Changing a nanobody's side chains against a Paenibacillus DinB protein

The target is a DinB superfamily protein from Paenibacillus, possibly a single domain of it. The site is largely helical and mixes hydrophobic patches with polar and charged side chains. All structures and binding effects described here are computed, not measured.

Target sequence: MNDGQLDEFLLISKHRLVSHYQVKLLSCLQCTSPEMLWDQESEGENCIGSIVLHIIAHVDRNTKRLSNPDTRFNQGIETHFPNEPMSKLELIARVTESFEALGVAIDQSHSKNHSSMYDLYHLVEHTAYHSGQVIDRVQRHAVSICAARAE

Starting nanobody (VHH): EVQLVESGGGLVQPGGSLRLSCAASGVVSSNDDMGWFRQAPGKGREFVATHEYVDGKTRTNYADSVKGRFTISRDNAGNSVYLQMNSLRAEDTAVYYCLFVEDPDGPGVPVPVYWGQGTQVTVSS

In silico complex, binder last:
């Protein structure tokens, strides 16, 4: 892949993550409550808030990797779904900070290393998958709160 | 479009008090959420206090480190949020940011999130 194609890949990846999936996630989260986010429904099921924290853990890891390619990471992120109760606005703030930092890191990145493409492609896939889980769960619990005005 | 202007920061001795203000310009709703966050040098931005509209009711939330010392309030029109900070400690030294999040228009519609420029609070003897 030449430098022009690599720059385009970075711009597309930024748009999908920062301008598309962040926006969908924020819209969804504004329709939640602490009870909806952190109460568990079934044994072995991650709560909505834990899935969101899992998304931003992967976002934050990629921000660090883009900024400092030599950064090493502990294993186990794929199975880490922290249950850290917090308010709706507190979680929204964490989401905005994580995605904005990612956007800056992408803008400052010069893709001389093809390994960043693999990581960003995976991040887009990972974010899409888990955002779908969050949106589906919230819609099932808060349809009248998030949807158009009830009549 | 909403613009946020924080004020009320400054230098104060330990045990002192400050009152922060955040004025929102533009069209606001009582259902919009507002809050205070802070960032100390070399650290991430942390939650201080929020004033949220959840399930038809207003809720206030405080970080454990500030409970009993700080009070968030909002005026009747909802255009301004305040943070009364009493019994200040050196650990409260940070830039304090106002956050404003609009009520959602529906699924998939962007939810505007606004951060203020910040106001410095320094607690030093």
């Amino acid at each position: 892949m030449n430098d022009g194609q690599l720059d385009e890949f970075l711009l597309i990846s930024k748009h999908r993550l920062v301008s598309h999936y962040q926006v969908k996630l924020l819209s969804c989260l504004q329709c939640t409550s602490p009870e909806m986010l952190w109460d568990q429904e079934s044994e072995g099921e991650n709560c909505i808030g834990s899935i969101v924290l899992h998304i931003i853990a992967h976002v934050d890891r990629n921000t660090k990797r883009l900024s400092n390619p030599d950064t090493r990471f502990n294993q186990g992120i794929e199975t880490h779904f922290p249950n850290e109760p917090m308010s709706k606005l507190e979680l929204i703030a964490r989401v905005t900070e994580s995605f904005e930092a990612l956007g800056v890191a992408i803008d400052q990145s010069h893709s001389k290393n093809h390994s960043s493409m693999y990581d960003l492609y995976h991040l887009v896939e990972h974010t899409a998958y888990h955002s779908g889980q969050v949106i589906d769960r919230v819609q099932r619990h808060a349809v009248s709160i998030c949807a158009a005005r009830a009549e | 479009e909403v613009q946020l202007v924080e004020s009320g920061g400054g230098l104060v001795q330990p045990g002192g008090s400050l009152r922060l203000s955040c004025a929102a310009s533009g069209v606001v709703s009582s259902n919009d959420d507002m809050g205070w966050f802070r960032q100390a040098p070399g650290k991430g931005r942390e939650f201080v206090a929020t004033h949220e509209y959840v399930d038809g009711k207003t809720r206030t939330n405080y970080a454990d480190s500030v409970k009993g010392r700080f009070t968030i309030s909002r005026d009747n029109a909802g255009n301004s949020v305040y943070l009364q900070m009493n019994s200040l400690r050196a650990e409260d030294t940070a830039v304090y940011y106002c956050l404003f999040v609009e009520d959602p228009d529906g699924p998939g519609v962007p939810v505007p999130v606004y951060w203020g420029q910040g106001t410095q609070v320094t607690v030093s003897s």

Numbering runs sequentially along each chain, without an antibody scheme. At the start, the binder's CDR3 lies along target V23, S27 and Q30, CDR1 and CDR2 approach target K88 and L89, and framework residues meet target E90 and A93. Each variant is compared with the best design so far, called the parent sequence.

Variant 1. The changes are P to R at position 110 and V to I at position 113, both in CDR3, where the old residues touch target V23 and T96, respectively. The variant's predicted grip on the target is far looser than before. R110 still meets target V23 and I113 reaches L26, but binder R45 loses its salt bridge with target E97. Removing proline may loosen the loop, though neither change is tested alone.

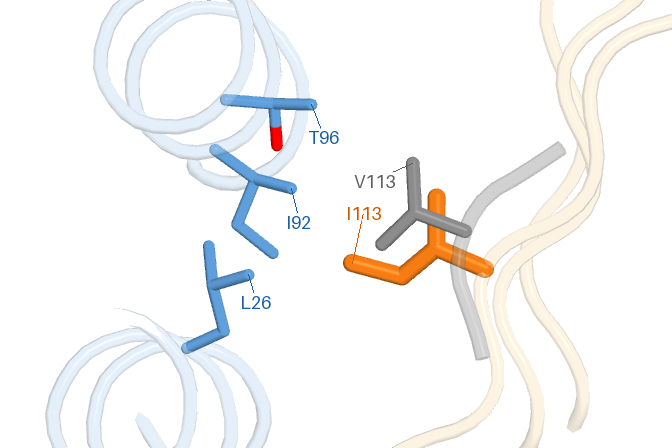
V to I at position 113 near target L26, I92 and T96, with the old side chain gray, the new one orange and target residues blue. Throughout, dashed lines are the polar contacts of just the one model drawn; a bond that most other predictions lack is treated as absent in the text.

Variant 2. Next come Y to L at position 53 in CDR2 and P to L at position 104 in CDR3. Y53 hydrogen-bonds through its backbone to target K88, and P104 rests against target Q30. In the modeled complex, this pair is strongly affinity-reducing. L53 keeps the backbone bond, while L104 leaves target Q30 and only grazes R149. Leucine's shape may fit poorly at 104.

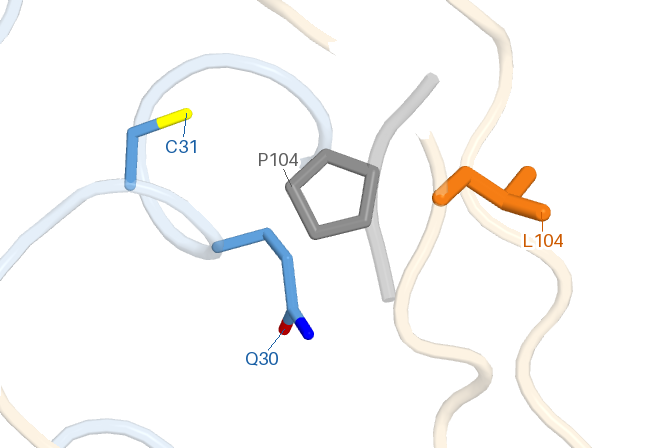
P to L at position 104, with target Q30 and C31.

Variant 3. This variant has V to F at position 54 in CDR2 and P to I at position 107 in CDR3. V54 touches target S33, and P107 touches target C146. Assessed against the target, it shows a predicted gain in affinity and becomes the parent sequence. F54 spreads over target C31, T32, S33 and P34, while I107 settles among target C28, C31, V138 and Q139. Both larger side chains probably bury surface their predecessors could not reach, but their shares cannot be separated.

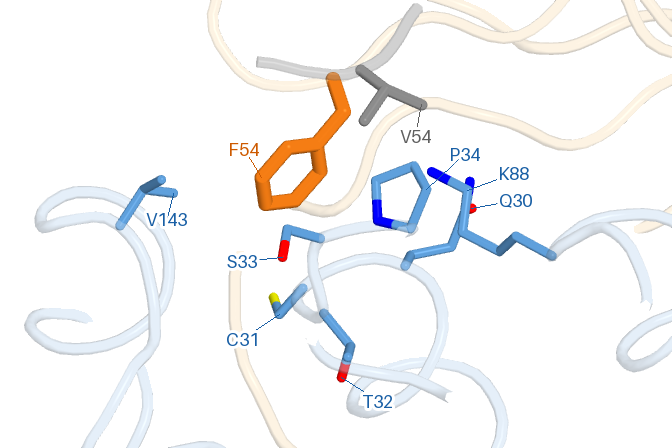
V to F at position 54, with target C31, T32, S33, P34 and V143.

Variant 4. The changes are R to D at position 59 in CDR2 and G to R at position 108 in CDR3. R59 lies against target P34 and forms a salt bridge with E35, and the G108 backbone hydrogen-bonds to target S27. It would seem that the pair leaves predicted affinity much lower. D59 makes no lasting contact, and R108 merely brushes target Q139. Reversing the charge opposite an acidic residue is a plausible cost, as is losing glycine's backbone freedom.

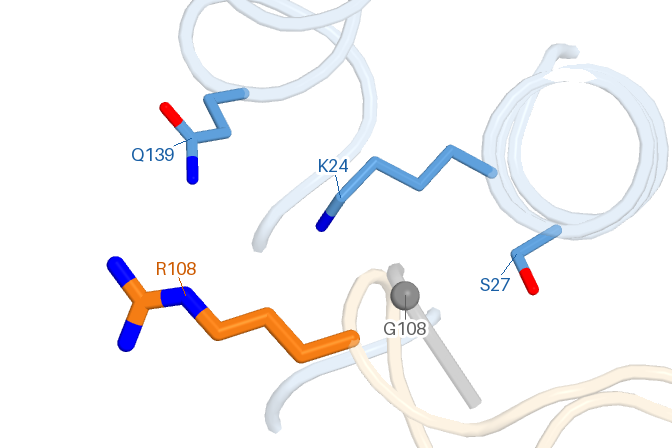
G to R at position 108, with target K24, S27 and Q139.

Variant 5. Here the changes are D to Y at position 33 in CDR1 and F to L at position 54. D33 hydrogen-bonds to target Q30, pairs with K88 and touches L89, while F54 covers target C31 through P34. Modeled together, they appear to impair binding severely. No reliable pose emerges, so explanations are tentative: tyrosine may crowd position 33, and leucine lacks the ring's broad face.

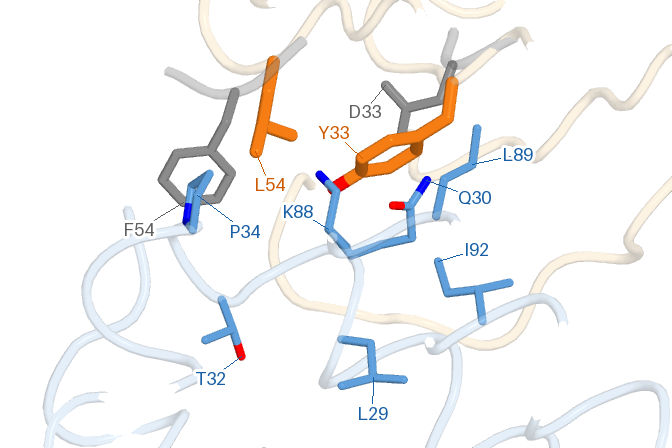
D to Y at position 33 and F to L at position 54, laid onto the parent's pose near target Q30, T32, P34 and K88.

Variant 6. R to D at position 59 now accompanies V to I at position 101 in CDR3. R59 meets target P34 and E35, and V101 sits against target Q30, L89 and I92. The computed grip is much looser than before. I101 keeps the same neighbors, but D59 has no salt bridge, and binder D33 loses its hydrogen bond to target Q30. The charge reversal, shared with variant 4, is the likelier culprit.

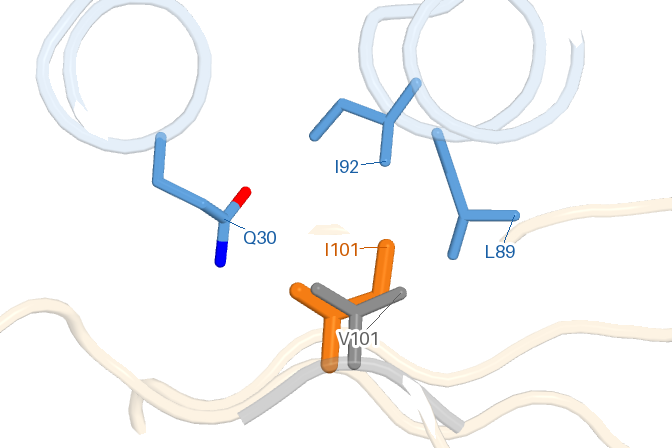
V to I at position 101, with target Q30, L89 and I92.

Variant 7. The changes are G to P at position 35 in CDR1 and F to I at position 54. G35 only skims target L89, whereas F54 covers target C31 through P34. For the complex, this combination is predicted to be sharply affinity-reducing. The binder cannot be placed with confidence. Proline may distort the strand at 35, and isoleucine may cover less of the target loop than phenylalanine.

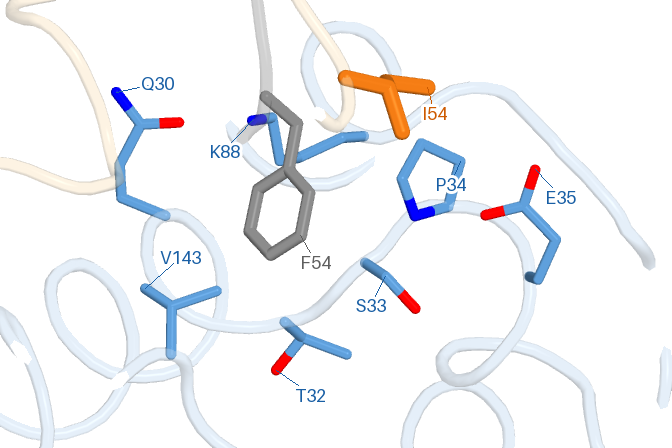
F to I at position 54, laid onto the parent's pose near target T32, S33, P34 and V143.

Variant 8. This variant carries D to V at position 33 and L to I at position 99 in CDR3. Both old residues touch target L89, and D33 also engages target Q30 and K88. The predicted result is a large loss in affinity, with no dependable pose. Two side chains that branch close to the backbone may fit badly around target L89, and valine offers no polar group.

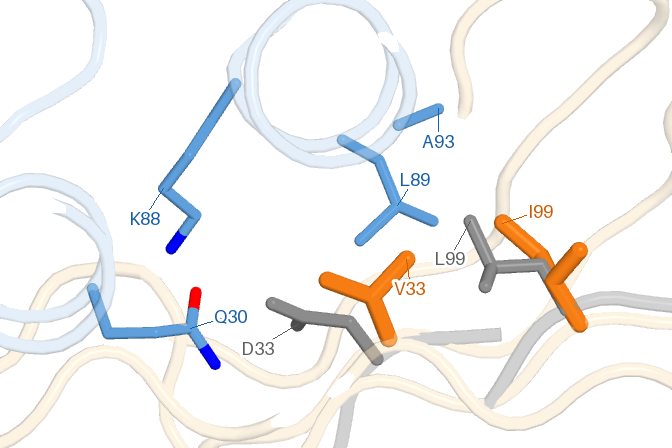
D to V at position 33 and L to I at position 99, laid onto the parent's pose near target Q30, K88 and L89.

Variant 9. The changes are T to I at position 50 in CDR2 and G to A at position 106 in CDR3. T50 rests on target L89, and G106 lightly touches target S27 and C31. These would seem to leave computed affinity far lower, and the pose is uncertain. Isoleucine might overfill the space beside target L89, but no contacts are available to confirm this.

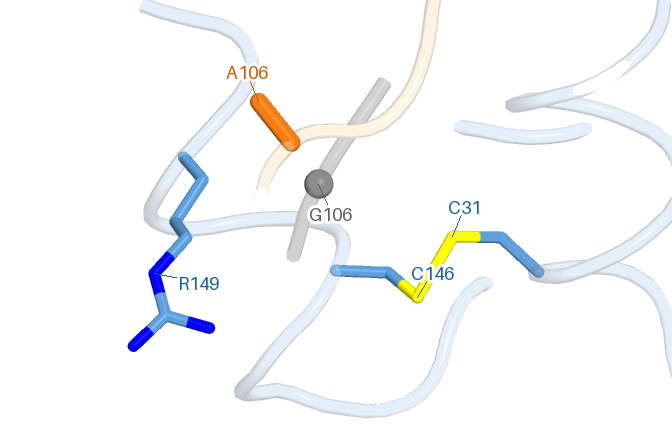
G to A at position 106, laid onto the parent's pose near target C31, C146 and R149.

Variant 10. Two CDR2 residues change: E to A at position 52 and R to W at position 59. E52 hydrogen-bonds to target S87 and the L89 backbone and lies against K88 and L89, while R59 meets target P34 and E35. In the model, the pair appears to impair binding greatly, leaving no trustworthy pose. Neither new side chain can reproduce the old polar interactions, which probably help locate CDR2.

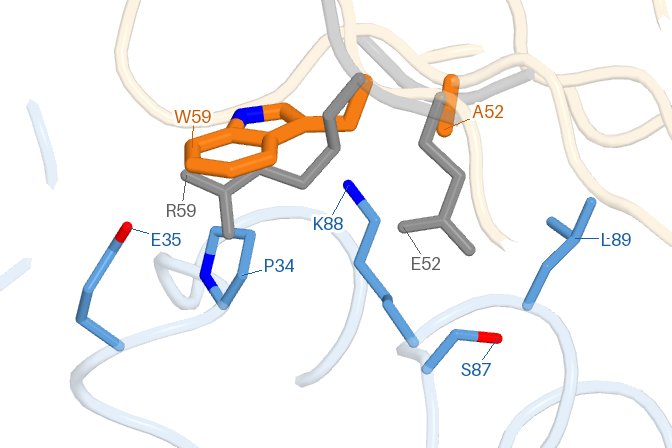
E to A at position 52 and R to W at position 59, laid onto the parent's pose near target P34, E35, S87 and L89.

Variant 11. The changes are E to P at position 52 and D to Y at position 105 in CDR3. E52 engages target S87 through L89, and D105 forms a salt bridge with target R149. The expected grip is far looser, and the placement is again unreliable. As in variant 10, losing glutamate's hydrogen bonds is a possible cause, here compounded by proline's rigidity and another lost charge.

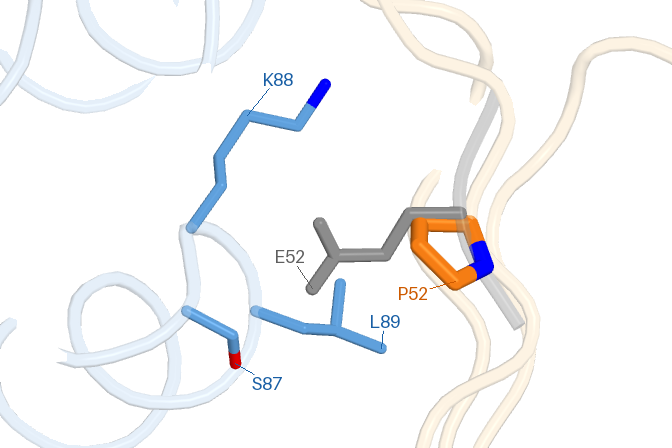
E to P at position 52, laid onto the parent's pose near target S87, K88 and L89.

Variant 12. Next are Y to V at position 53 and G to N at position 106. In this parent, Y53 only grazes target K88, and G106 grazes target S27 and C31. The pair is roughly affinity-neutral in the modeled complex, so the parent stays. V53 makes no steady contact, and N106 brushes target S27, C146 and A150. Both positions seem peripheral, which points toward position 50 as the trouble in variant 9.

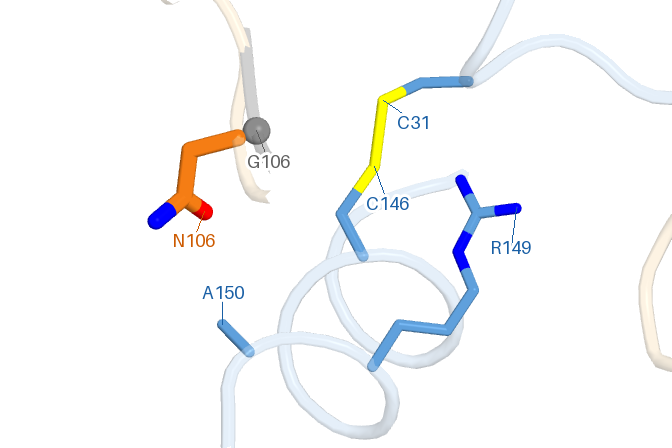
G to N at position 106, with target C31, C146, R149 and A150.

Variant 13. The changes are Y to H at position 53 and P to I at position 104. Y53 has marginal contact with target K88, and P104 lies against target Q30 and C31. The prediction is a gain in affinity, and this variant becomes the parent sequence. H53 makes a backbone hydrogen bond to target K88, and I104 rests on target S27 and Q30, although binder D33 loses its bond to target Q30. Isoleucine may suit this helix face better than leucine does in variant 2, but the parent and accompanying change also differ.

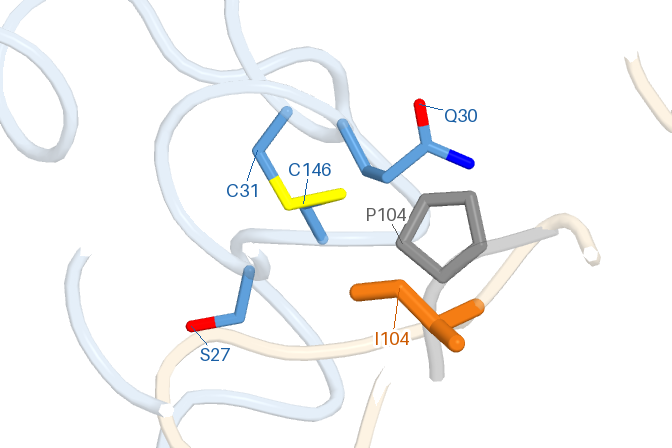
P to I at position 104, with target S27, Q30, C31 and C146.

Variant 14. This variant combines D to E at position 105 with V to I at position 113. D105 lies against target R149, and V113 just reaches target I92 and T96. It would seem that predicted affinity stays about where it was. E105 grazes target C146, I113 meets target L26, and binder H53 loses its backbone bond. Tolerance of I113 here suggests that arginine at 110 is the larger problem in variant 1.

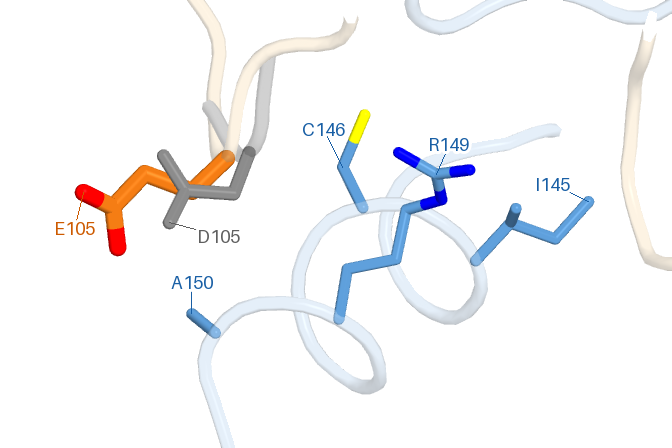
D to E at position 105, with target I145, C146, R149 and A150.

Variant 15. D to E at position 105 is now paired with G to S at position 106. D105 touches target R149, and G106 skims target S27, C31, C146 and R149. As modeled, these appear to leave binding essentially unaffected. E105 moves onto target A150, S106 stays in light contact, and binder I107 trades target C28 for C31. The loop tip probably has room to adjust.

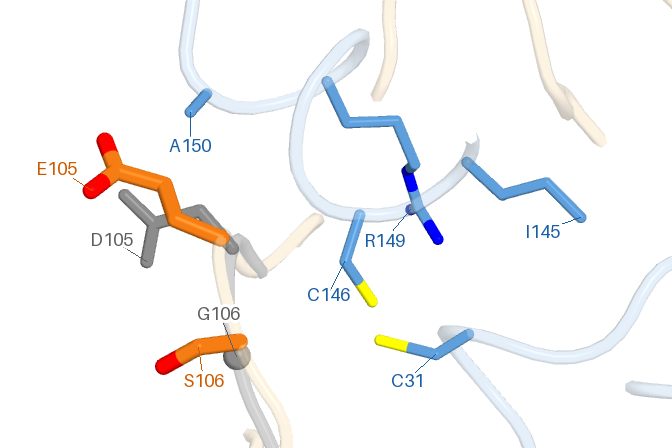
D to E at position 105 and G to S at position 106, with target C31, C146, R149 and A150.

Variant 16. The changes are L to F at position 99 and D to N at position 105, whose old residues contact target L89 and R149, respectively. The predicted grip is much looser than before. F99 still meets target L89 and N105 hardly reaches R149, but the pose shifts, and binder D33, E52 and H53 all lose contacts with target K88. The larger ring may push the binder out of position, and the lost charge may contribute.

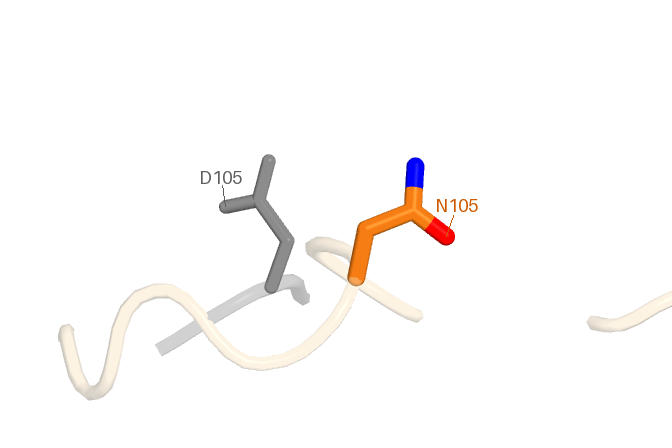
D to N at position 105, with the old binder laid onto the new pose and no target residue near enough to draw.

Variant 17. Here the changes are D to S at position 33 and D to E at position 105. D33 pairs with target K88 and touches L89, and D105 lies against target R149. For the complex, the combination is predicted to be about affinity-neutral, so it is not kept. S33 retains only target L89, while E105 forms a salt bridge with target R149. One bridge may offset the other, or small size may matter more than charge at 33.

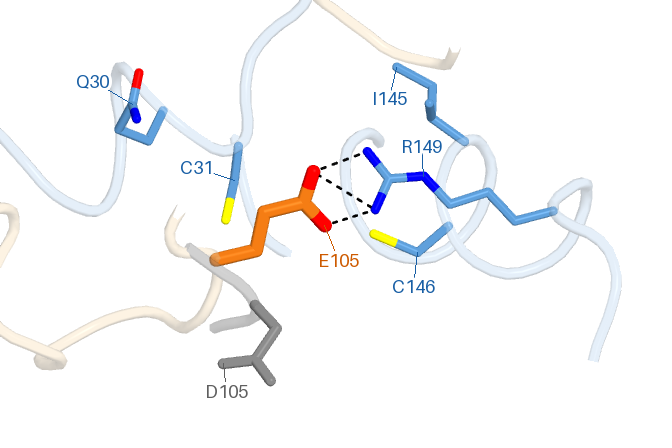
D to E at position 105, with target I145, C146 and R149.

The best design overall is variant 13, which carries H53, F54, I104 and I107. Its modeled interface is confident, and it is predicted to bind far better than the starting nanobody.

Final sequence: EVQLVESGGGLVQPGGSLRLSCAASGVVSSNDDMGWFRQAPGKGREFVATHEHFDGKTRTNYADSVKGRFTISRDNAGNSVYLQMNSLRAEDTAVYYCLFVEDIDGIGVPVPVYWGQGTQVTVSS

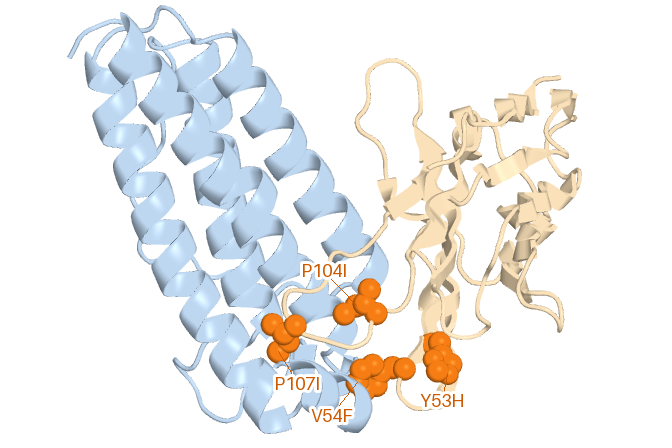
The final complex, with the target pale blue, the binder pale orange and side chains that differ from the start as orange spheres.

Because all changes come in pairs, preferences at single positions remain inferences. The predictions favor an aromatic ring at binder position 54, spread over target C31 through P34, and isoleucines at 104 and 107, against target S27 and Q30 and target C28, V138 and Q139, respectively. They favor keeping binder T50, L99 and V101 around target L89, glutamate at 52 for hydrogen bonds near target S87, and arginine at 59 opposite target E35.

On the binder, histidine at 53 belongs to the best design, while aspartate or serine seems acceptable at 33, either acid at 105, and a small polar residue at 106. The predictions argue against charge reversal at 59, aliphatic replacements for F54, removing E52, placing arginine at 108 or 110, and adding bulk or altered branching around target L89.